Interviewer: A serine on one strand of our target, a MOSC domain-containing protein from Rhodospirillales, offers its backbone for hydrogen bonding to a 78-residue minibinder.

The target sequence is: MRIERLYRYPVKGLTAESLEEVELTAGETIPHDRRFALAQGDAPFDETEPRFLPKQNFACMMKNGKVVLVRAAFDPRARTLALAADGHPPLSAPTDTPDGKAALGEWLIRFLGDEARHGVNPDGSARPPRFTEAPGHAFTDQVKKGVSLINLASLEALEKAIGRRLDPLRFRANIYFSGLPAWAEHEWVGQELLVGGARLSVFKRTVRCPATQVNLKTGERDCDVPHLLMEHFGHKDLGIHATVAEDGRVSVGDALEPV

The starting binder is: GRRRDDFDDEELLAEIEALARELGDPEAAADFRRLLKEFRASAKANGVKAGSMPFAIRFGHAFVKEKLDDKELRRRYR

Modelled complex:
């Protein structure tokens, strides 16, 4: 089996960043993966005591399909985020200063419009959505930090069953690989993988949610992927999740095999 | 290892222009050049150093390619 593509998603729900290679660290996500999110104003997220919250607490594809129309680029050296979308002025701002976070948050609030949810602070004042980062925290859909993998043969099997091509990035995986029969990766749950120079521990199949309904070019829900998976294959799973068990470098073109 | 900060704006812009011409959408490169100018203005206004734009330029390269690939995808699928 071979790694065909590597991605990370610095901001929850926003633009994929293509990678040629990455250093994996045991117990961690891919560097900068879901590092940021826009927390809705009614979300009980505390940046000083970060904990897992369900995706509805943040701007996300499941609730806010139009977020796919935002183009985002993160520069980890400068710690800056660039945002662009049709009808909105482009923004480049620091992610790690109060003024920069406020500018990024205000931009995203304006983009979301009526989908931005305001809450109430303990003192009774309005609490708008906030562009947020918390040390040691990733805004993933999993409690465990790790990586997600897609078998491209399984995606092709779905495409053939429904007579339609699907953008692989609907599934927002970190590692896309080839050279394995469709659905055979589901048998890896509970096993370890050698992935380039790293060792991964597979802990679950990835159940697909309404986020996968979103067309990445239009923001519209044009394909009921979870329903079609169930209809054609008797499950809603596409891909697997793993923790990083041992550090290592992973590059496009590297081998991937069970231990 | 891969150099992440080895970056030449003019070389990347020339590559974006060449890609846009090769794929038949030269206006995509002009749109990106305007977008880059606007990003640099915003970066200056927000206290971001000019040398911190390498990902914004690579974002534009992916943006040009995505626009051209989108024409092909829409032609195949509705």
């Amino acid at each position: 089996m071979r790694i065909e593509r590597l991605y990370r998603y610095p901001v929850k729900g926003l633009t994929a960043e293509s990678l040629e290679e990455v250093e994996l660290t045991a117990g961690e996500t891919i560097p900068h993966d879901r590092r940021f999110a826009l927390a809705q104003g009614d979300a009980p997220f505390d940046e000083t005591e970060p904990r897992f919250l369900p995706k509805q607490n943040f701007a996300c594809m499941m609730k806010n399909g139009k977020v796919v129309l935002v183009r985002a680029a993160f520069d980890p050296r400068a710690r800056t985020l660039a945002l662009a979308a049709d009808g909105h002025p482009p923004l480049s701002a620091p992610t790690d200063t109060p003024d920069g976070k406020a500018a990024l948050g205000e931009w995203l609030i304006r983009f979301l419009g009526d989908e931005a949810r305001h809450g109430v602070n303990p003192d009774g004042s309005a609490r708008p959505p906030r562009f947020t980062e918390a040390p040691g925290h990733a805004f993933t859909d999993q409690v465990k930090k790790g990586v997600s993998l897609i078998n491209l043969a399984s995606l092709e099997a779905l495409e053939k069953a429904i007579g339609r091509r699907l953008d692989p990035l609907r599934f927002r995986a970190n590692i896309y690989f080839s050279g394995l029969p469709a659905w055979a990766e589901h048998e890896w749950v509970g096993q370890e993988l050698l992935v380039g120079g790293a060792r991964l521990s597979v802990f679950k199949r990835t159940v697909r949610c309404p986020a996968t309904q979103v067309n990445l070019k239009t923001g519209e829900r044009d394909c009921d992927v979870p329903h079609l998976l169930m209809e054609h294959f008797g499950h809603k799973d596409l891909g697997i999740h793993a923790t990083v068990a041992e550090d290592g470098r992973v590059s496009v073109g590297d081998a991937l095999e069970p231990v | 290892g891969r150099r992440r900060d080895d970056f030449d704006d003019e070389e990347l812009l020339a590559e974006i222009e060449a890609l846009a011409r090769e794929l038949g959408d030269p206006e995509a490169a002009a749109d990106f050049r305007r977008l880059l100018k606007e990003f640099r203005a915003s970066a200056k206004a927000n206290g971001v150093k000019a040398g911190s734009m390498p990902f914004a330029i690579r974002f534009g390269h992916a943006f040009v390619k995505e626009k051209l690939d989108d024409k092909e995808l829409r032609r195949r699928y509705r």

Designer: Every structure and outcome here is computed rather than measured. The binder's second helix lies along target Pro90 to Ala93, and its third crosses target Arg71 to Asp75.

Interviewer: The first step mutates the binder with F39H and N46T. Phe39 rests on target Ala82, Leu83, Pro90 and Leu91, while Asn46 hydrogen-bonds to the target's Ser92 backbone and touches Ala93. Would the pair strengthen the grip?

Designer: No, the predicted grip weakens, and no reliable pose emerges. Histidine may be too polar for that patch, or threonine too short to reach the backbone.

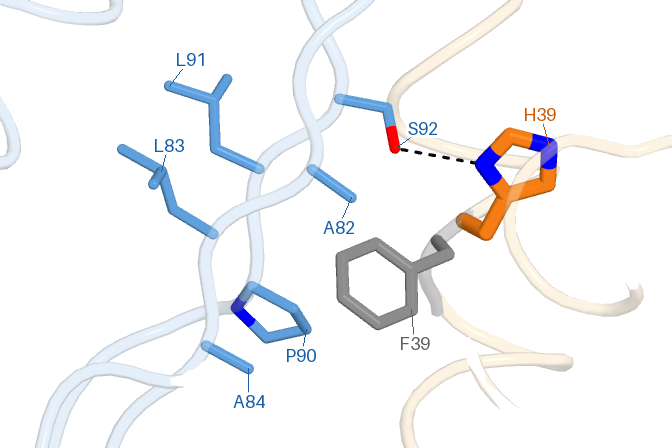
F39H, with the old side chain gray, the new one orange, and target residues including Ala82, Pro90 and Leu91 blue. Dashes in these pictures mark polar contacts in a single prediction; the discussion ignores those that don't recur across predictions.

Interviewer: Binder Asp5 forms a salt bridge with target Arg77, and binder Ser42 touches target Leu91 and bonds to the Ser92 backbone. What is expected from D5A with S42P?

Designer: Probably diminished binding, with the placement uncertain. Alanine removes a charge, while proline removes a hydroxyl and may distort the second helix.

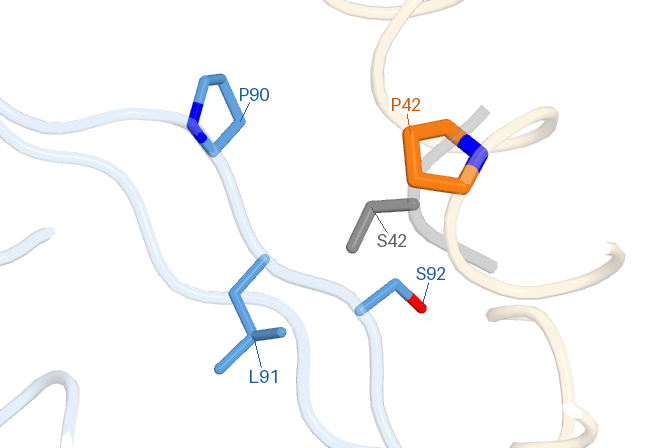
S42P, laid onto the earlier pose beside target Pro90, Leu91 and Ser92.

Interviewer: G1Y replaces a glycine grazing target Glu21, and N46L replaces the asparagine bonded to target Ser92. Up, down or flat?

Designer: Down, in the prediction, with no settled pose. Leucine is close to asparagine in size, but its side chain cannot hydrogen-bond, which may contribute.

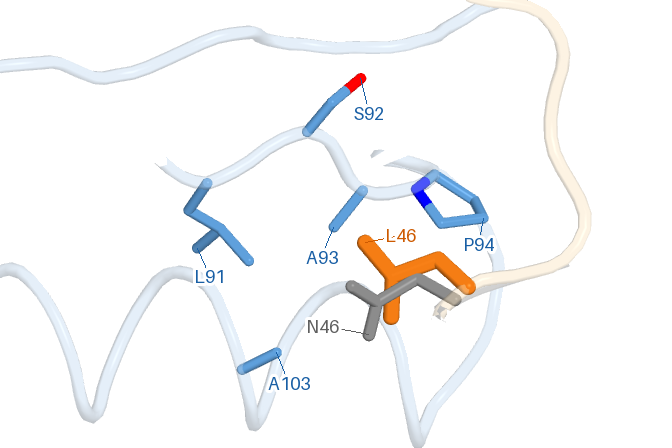
N46L, overlaid on the earlier pose near target Ser92, Ala93 and Pro94.

Interviewer: D5V and S42I change the binder's partners for target Arg77 and Ser92. Is affinity gained or lost?

Designer: Predicted affinity is lost, and the new contacts are unclear. The missing charge could matter, as could a branched hydrocarbon facing polar backbone.

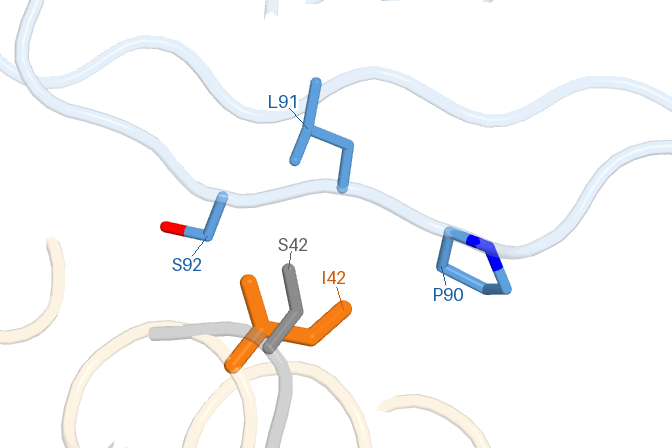
S42I, placed on the earlier pose by target Pro90, Leu91 and Ser92.

Interviewer: F39M changes the ring on the target's Ala82 and Pro90 patch, and R74E changes an arginine with no steady target contact. Would they tighten the hold?

Designer: Yes, modelled binding strengthens, and this becomes the current lead. The pose shifts, with binder Met39 keeping target Ala82, Pro90 and Leu91 but leaving Leu83. Binder Glu74 has no lasting partner. Flexible, nonpolar methionine may fit better, though the charge reversal could also contribute.

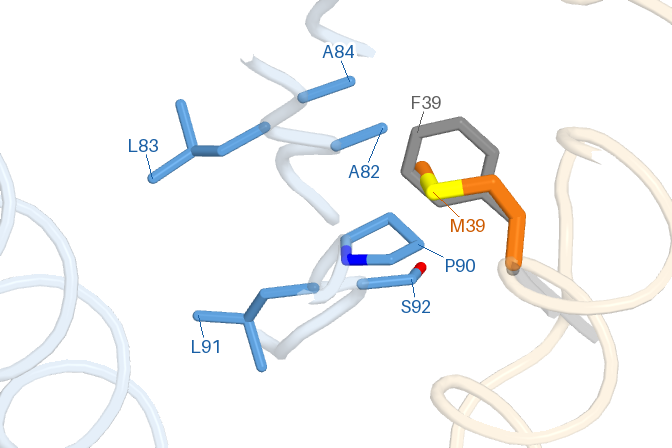
F39M among target Ala82, Leu83, Pro90 and Leu91.

Interviewer: Binder Asp5 now only brushes target Arg77, while binder Asn46 still bonds to target Ser92. What should D5V with N46W do?

Designer: Probably reduce predicted binding. There is no dependable pose, but tryptophan may be too bulky to preserve asparagine's backbone bond.

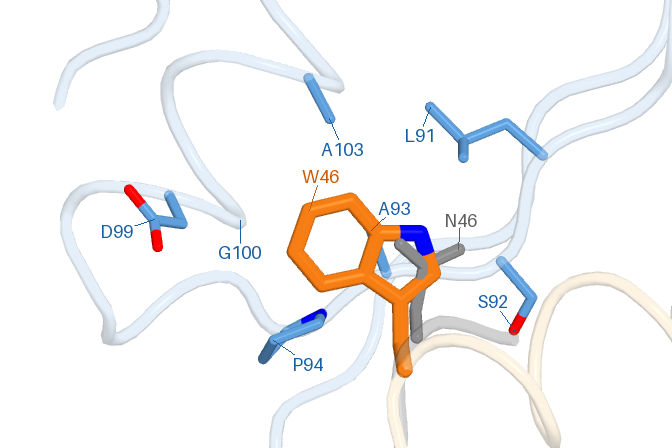
N46W near target Ser92, Ala93, Pro94 and Ala103.

Interviewer: S42L replaces the serine against target Leu91 and Ser92, and F63W replaces a phenylalanine without a steady target contact. Up, down or flat?

Designer: Sharply down in the model, with the placement unresolved. Leucine lacks the hydroxyl, and either larger side chain might hold the helices off the target.

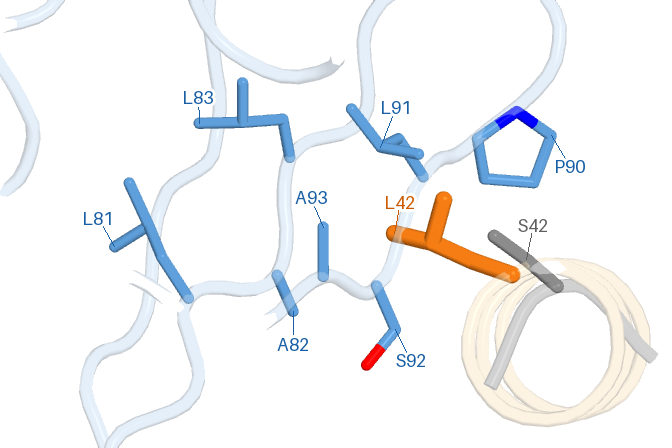
S42L, laid onto the earlier pose near target Ala82, Leu91 and Ser92.

Interviewer: S42P alters that same serine, and F55L alters a binder ring lying on target Ala73, Phe74 and Asp75. Does affinity rise or fall?

Designer: Computed affinity falls steeply, leaving no trustworthy pose. A disturbed second helix and the loss of a flat packing face on the third may compound each other.

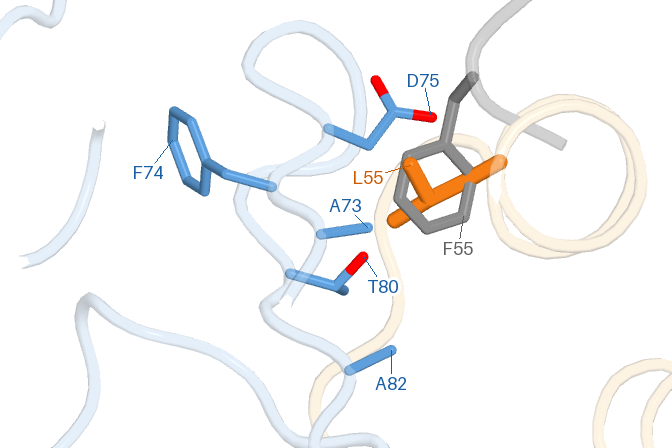
F55L, overlaid on the earlier pose by target Ala73, Phe74 and Asp75.

Interviewer: A43D changes an alanine just reaching target Ser92, and F55V shortens the residue on target Phe74. Would the grip improve?

Designer: No, it is predicted to weaken, and the pose is uncertain. Valine has less reach and suits helices poorly, while aspartate may put an unpaired charge near the interface.

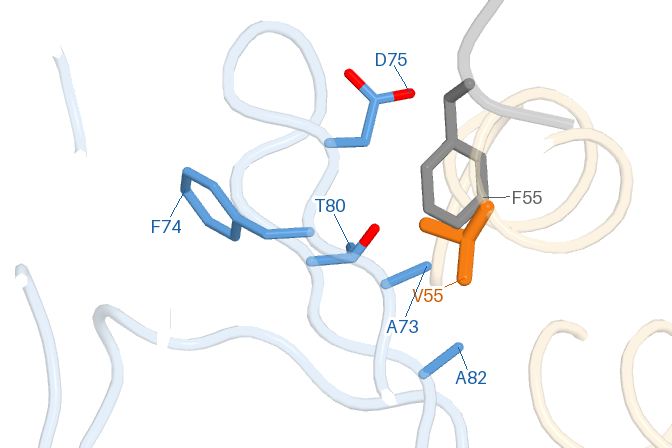
F55V, placed on the earlier pose near target Ala73, Phe74 and Asp75.

Interviewer: Binder Ser42 bonds to target Ser92, and binder Phe59 covers target Arg71 and Ala73. What is the expectation for S42T with F59I?

Designer: Probably much poorer binding, with no clear placement. Threonine keeps a hydroxyl, but both replacements branch near the backbone, which may strain the helices. Losing the ring could also cost packing.

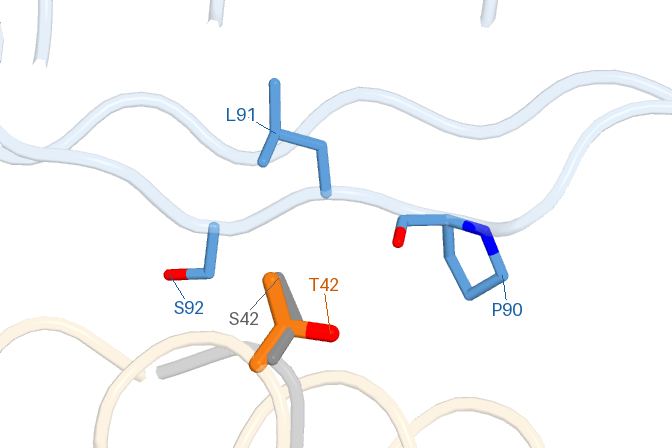
S42T, laid onto the earlier pose beside target Pro90, Leu91 and Ser92.

Interviewer: D5E lengthens the residue skimming target Arg77, and F59W enlarges the ring on target Arg71 and Ala73. Up, down or flat?

Designer: About flat, by prediction, so the current lead stays. Binder Glu5 has no steady contact, while binder Trp59 adds target Ala84. As the pose shifts, binder Met39 reaches target Ser92 and binder Phe55 reaches target Ala82. However, binder Ser52 loses its backbone hydrogen bond with target Asp75, and binder Asp70 leaves target Lys217. The gains and losses plausibly cancel.

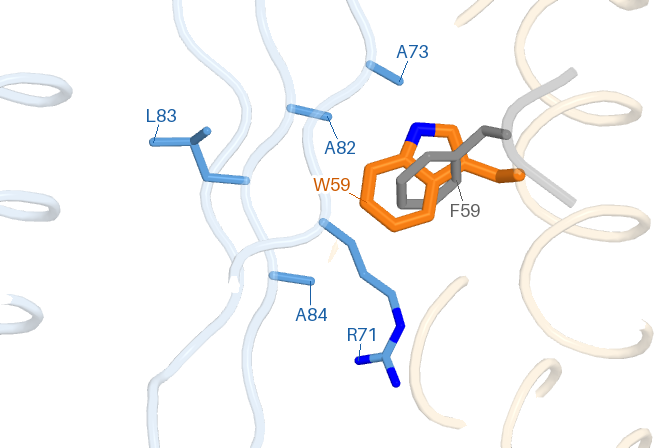
F59W beside target Arg71, Ala73 and Ala84.

Interviewer: Binder Met39 sits on target Ala82, Pro90 and Leu91. Binder Glu66 touches target Arg71 and makes a backbone hydrogen bond with Lys217. Does M39G with E66R gain or lose affinity?

Designer: It loses a great deal of predicted affinity, and no firm pose remains. Glycine strips away packing and may loosen the helix, while arginine could repel those positive target residues.

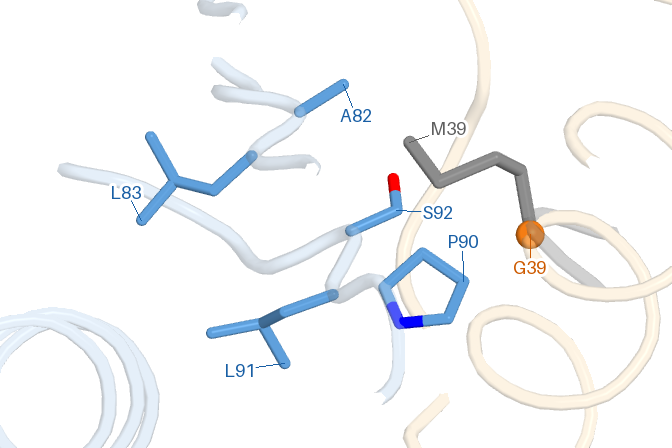
M39G, overlaid on the earlier pose near target Ala82, Pro90 and Leu91.

Interviewer: M39Y changes the methionine on that same patch, and D69N changes an aspartate salt-bridged to target Lys217. Would they strengthen binding?

Designer: No, modelled binding is far weaker, and the contacts are unresolved. Tyrosine may bury a hydroxyl against nonpolar groups, and neutral asparagine cannot keep the salt bridge.

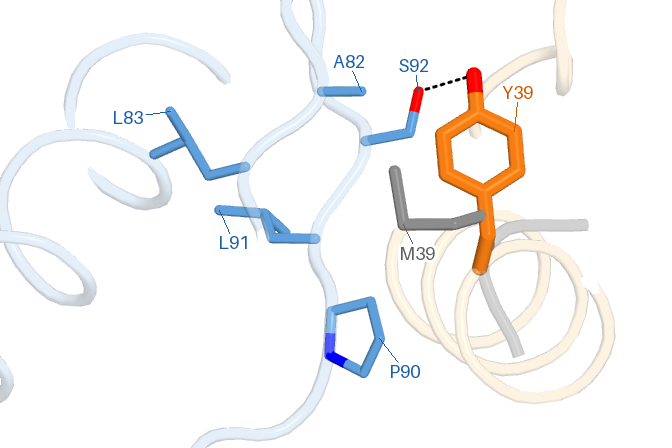
M39Y among target Ala82, Pro90 and Leu91.

Interviewer: Binder Gly60 has no steady target contact. Binder Tyr77 lies against target Arg164 and Arg165, bonding to the latter's backbone. What is expected of G60L with Y77N?

Designer: Probably greatly improved binding, and both mutations join the current lead. Binder Leu60 only grazes target Pro90, and binder Asn77 has no lasting contact. The pose shifts, bringing binder Met39 onto target Ser92 and binder Phe59 onto target Ala72 and Ala82. Binder Val48, Ser52 and Arg58 lose their links to target Pro94, Asp75 and Glu17, respectively.

The new residues' own contacts do not explain the gain. Replacing glycine may steady the third helix, or releasing the tyrosine may let it settle differently.

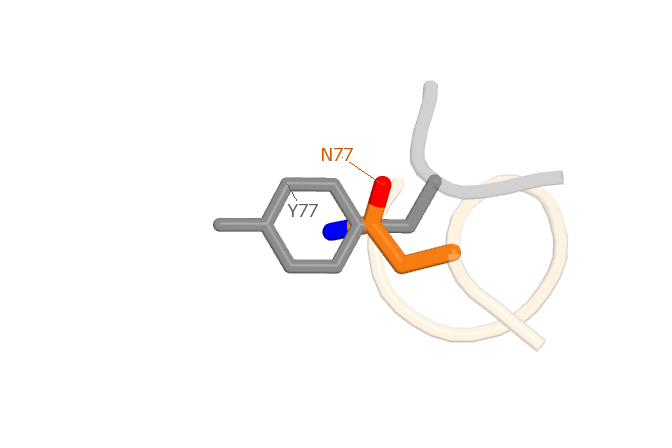
Y77N, with the old binder laid onto the new pose and no target residue close enough to draw.

Interviewer: L23V and K49D alter residues in the binder's first helix and a loop, neither steadily touching the target. Up, down or flat?

Designer: Roughly flat in the prediction, so neither is kept. Binder Leu60 settles against target Pro90, but the mutated residues still have no steady target partners, which likely explains the similar result.

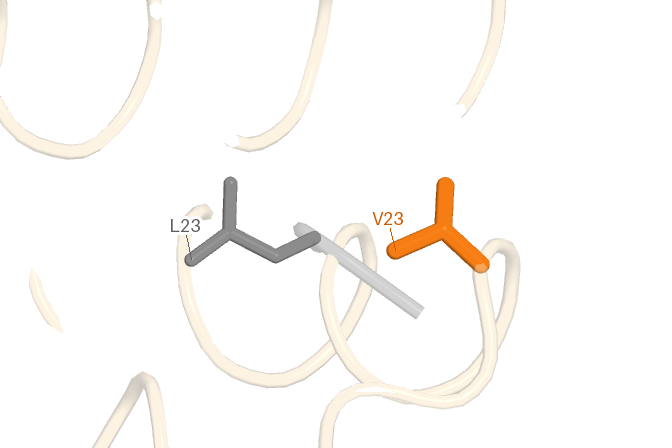
L23V, with the old binder overlaid on the new pose and no target residue near enough to show.

Interviewer: Binder Phe59 now spans target Arg71 to Ala73 and Ala82 to Ala84, and binder Glu66 forms a salt bridge with target Arg71. Is affinity gained or lost with F59H and E66Q?

Designer: Computed affinity is lost. Binder His59 bonds to the target's Arg71 backbone and still touches Arg71, Ala73 and Ala82, but gives up Ala72, Leu83 and Ala84. Binder Gln66 scarcely reaches target Arg71, though binder Phe63 picks up target Asp86. The reduced packing and missing salt bridge probably outweigh the additions.

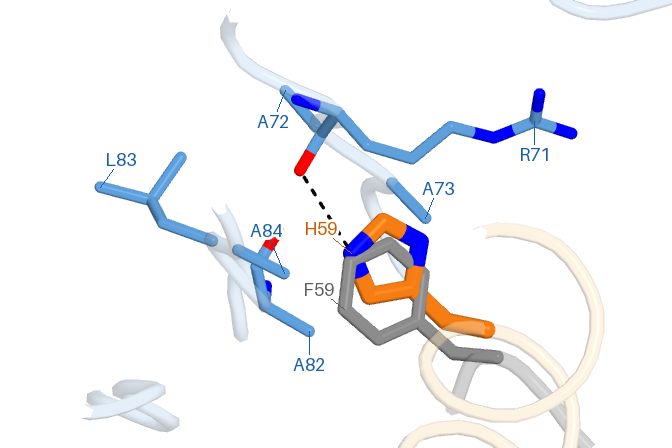
F59H beside target Arg71, Ala73, Ala82 and Ala84.

Interviewer: A30E and A45K put charges on the binder's second helix, replacing alanines without steady target contacts. Would the grip strengthen?

Designer: No, predicted binding stays about where it is, and the current lead stands. Neither new side chain engages the target, so both probably face water.

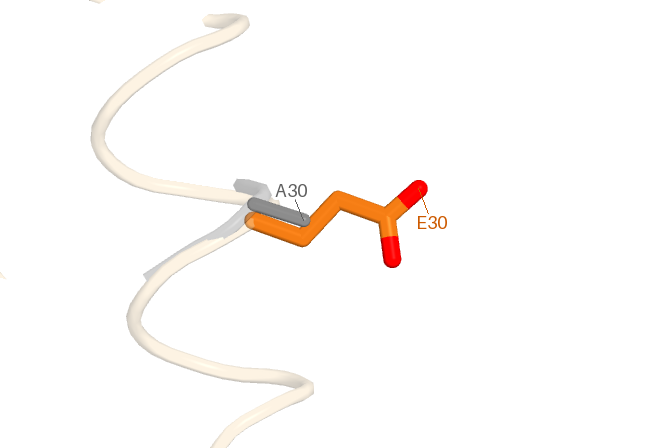
A30E, with no target residue close enough to draw.

Interviewer: Which design comes out best overall?

Designer: The one carrying F39M, G60L, R74E and Y77N. It is predicted to bind far better than the start, and its interface is modelled with confidence.

Its sequence is: GRRRDDFDDEELLAEIEALARELGDPEAAADFRRLLKEMRASAKANGVKAGSMPFAIRFLHAFVKEKLDDKELERRNR

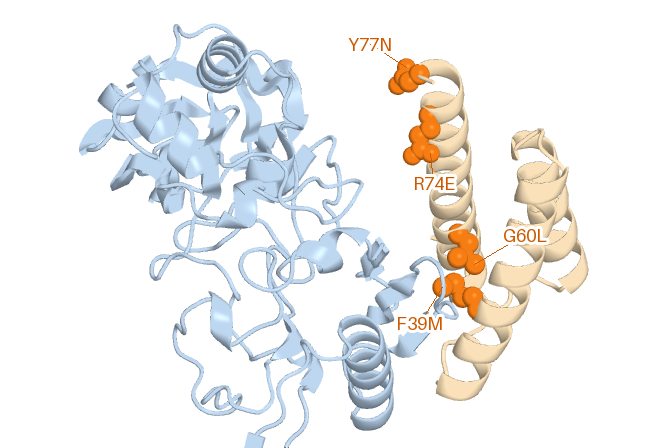
The whole final complex, with the target pale blue, the binder pale orange, and side chains that differ from the start as orange spheres.

Interviewer: What does this target want from a binder?

Designer: The mutations come in pairs, so preferences at single positions are inferences. The predictions favor nonpolar cover for the target's alanine-rich strands and Pro90. That means flexible methionine at binder position 39 and aromatic rings at 55 and 59, supported by binder Leu35, Val48 and Phe63. They also favor leucine at binder position 60 together with asparagine at 77.

For the target's Ser92 backbone, they favor the small polar side chains of binder Ser42 and Asn46. Complementary charges complete the interface, with binder Glu66, Lys67 and Asp70 meeting target Arg71, Asp86 and Lys217, respectively.

On the binder, the predictions argue against histidine, tyrosine or glycine at 39, proline or branched residues at 42, and threonine or large nonpolar residues at 46. They also disfavor trading the rings at 55 and 59 for smaller side chains, or removing the negative charges that face target Arg71 and Lys217.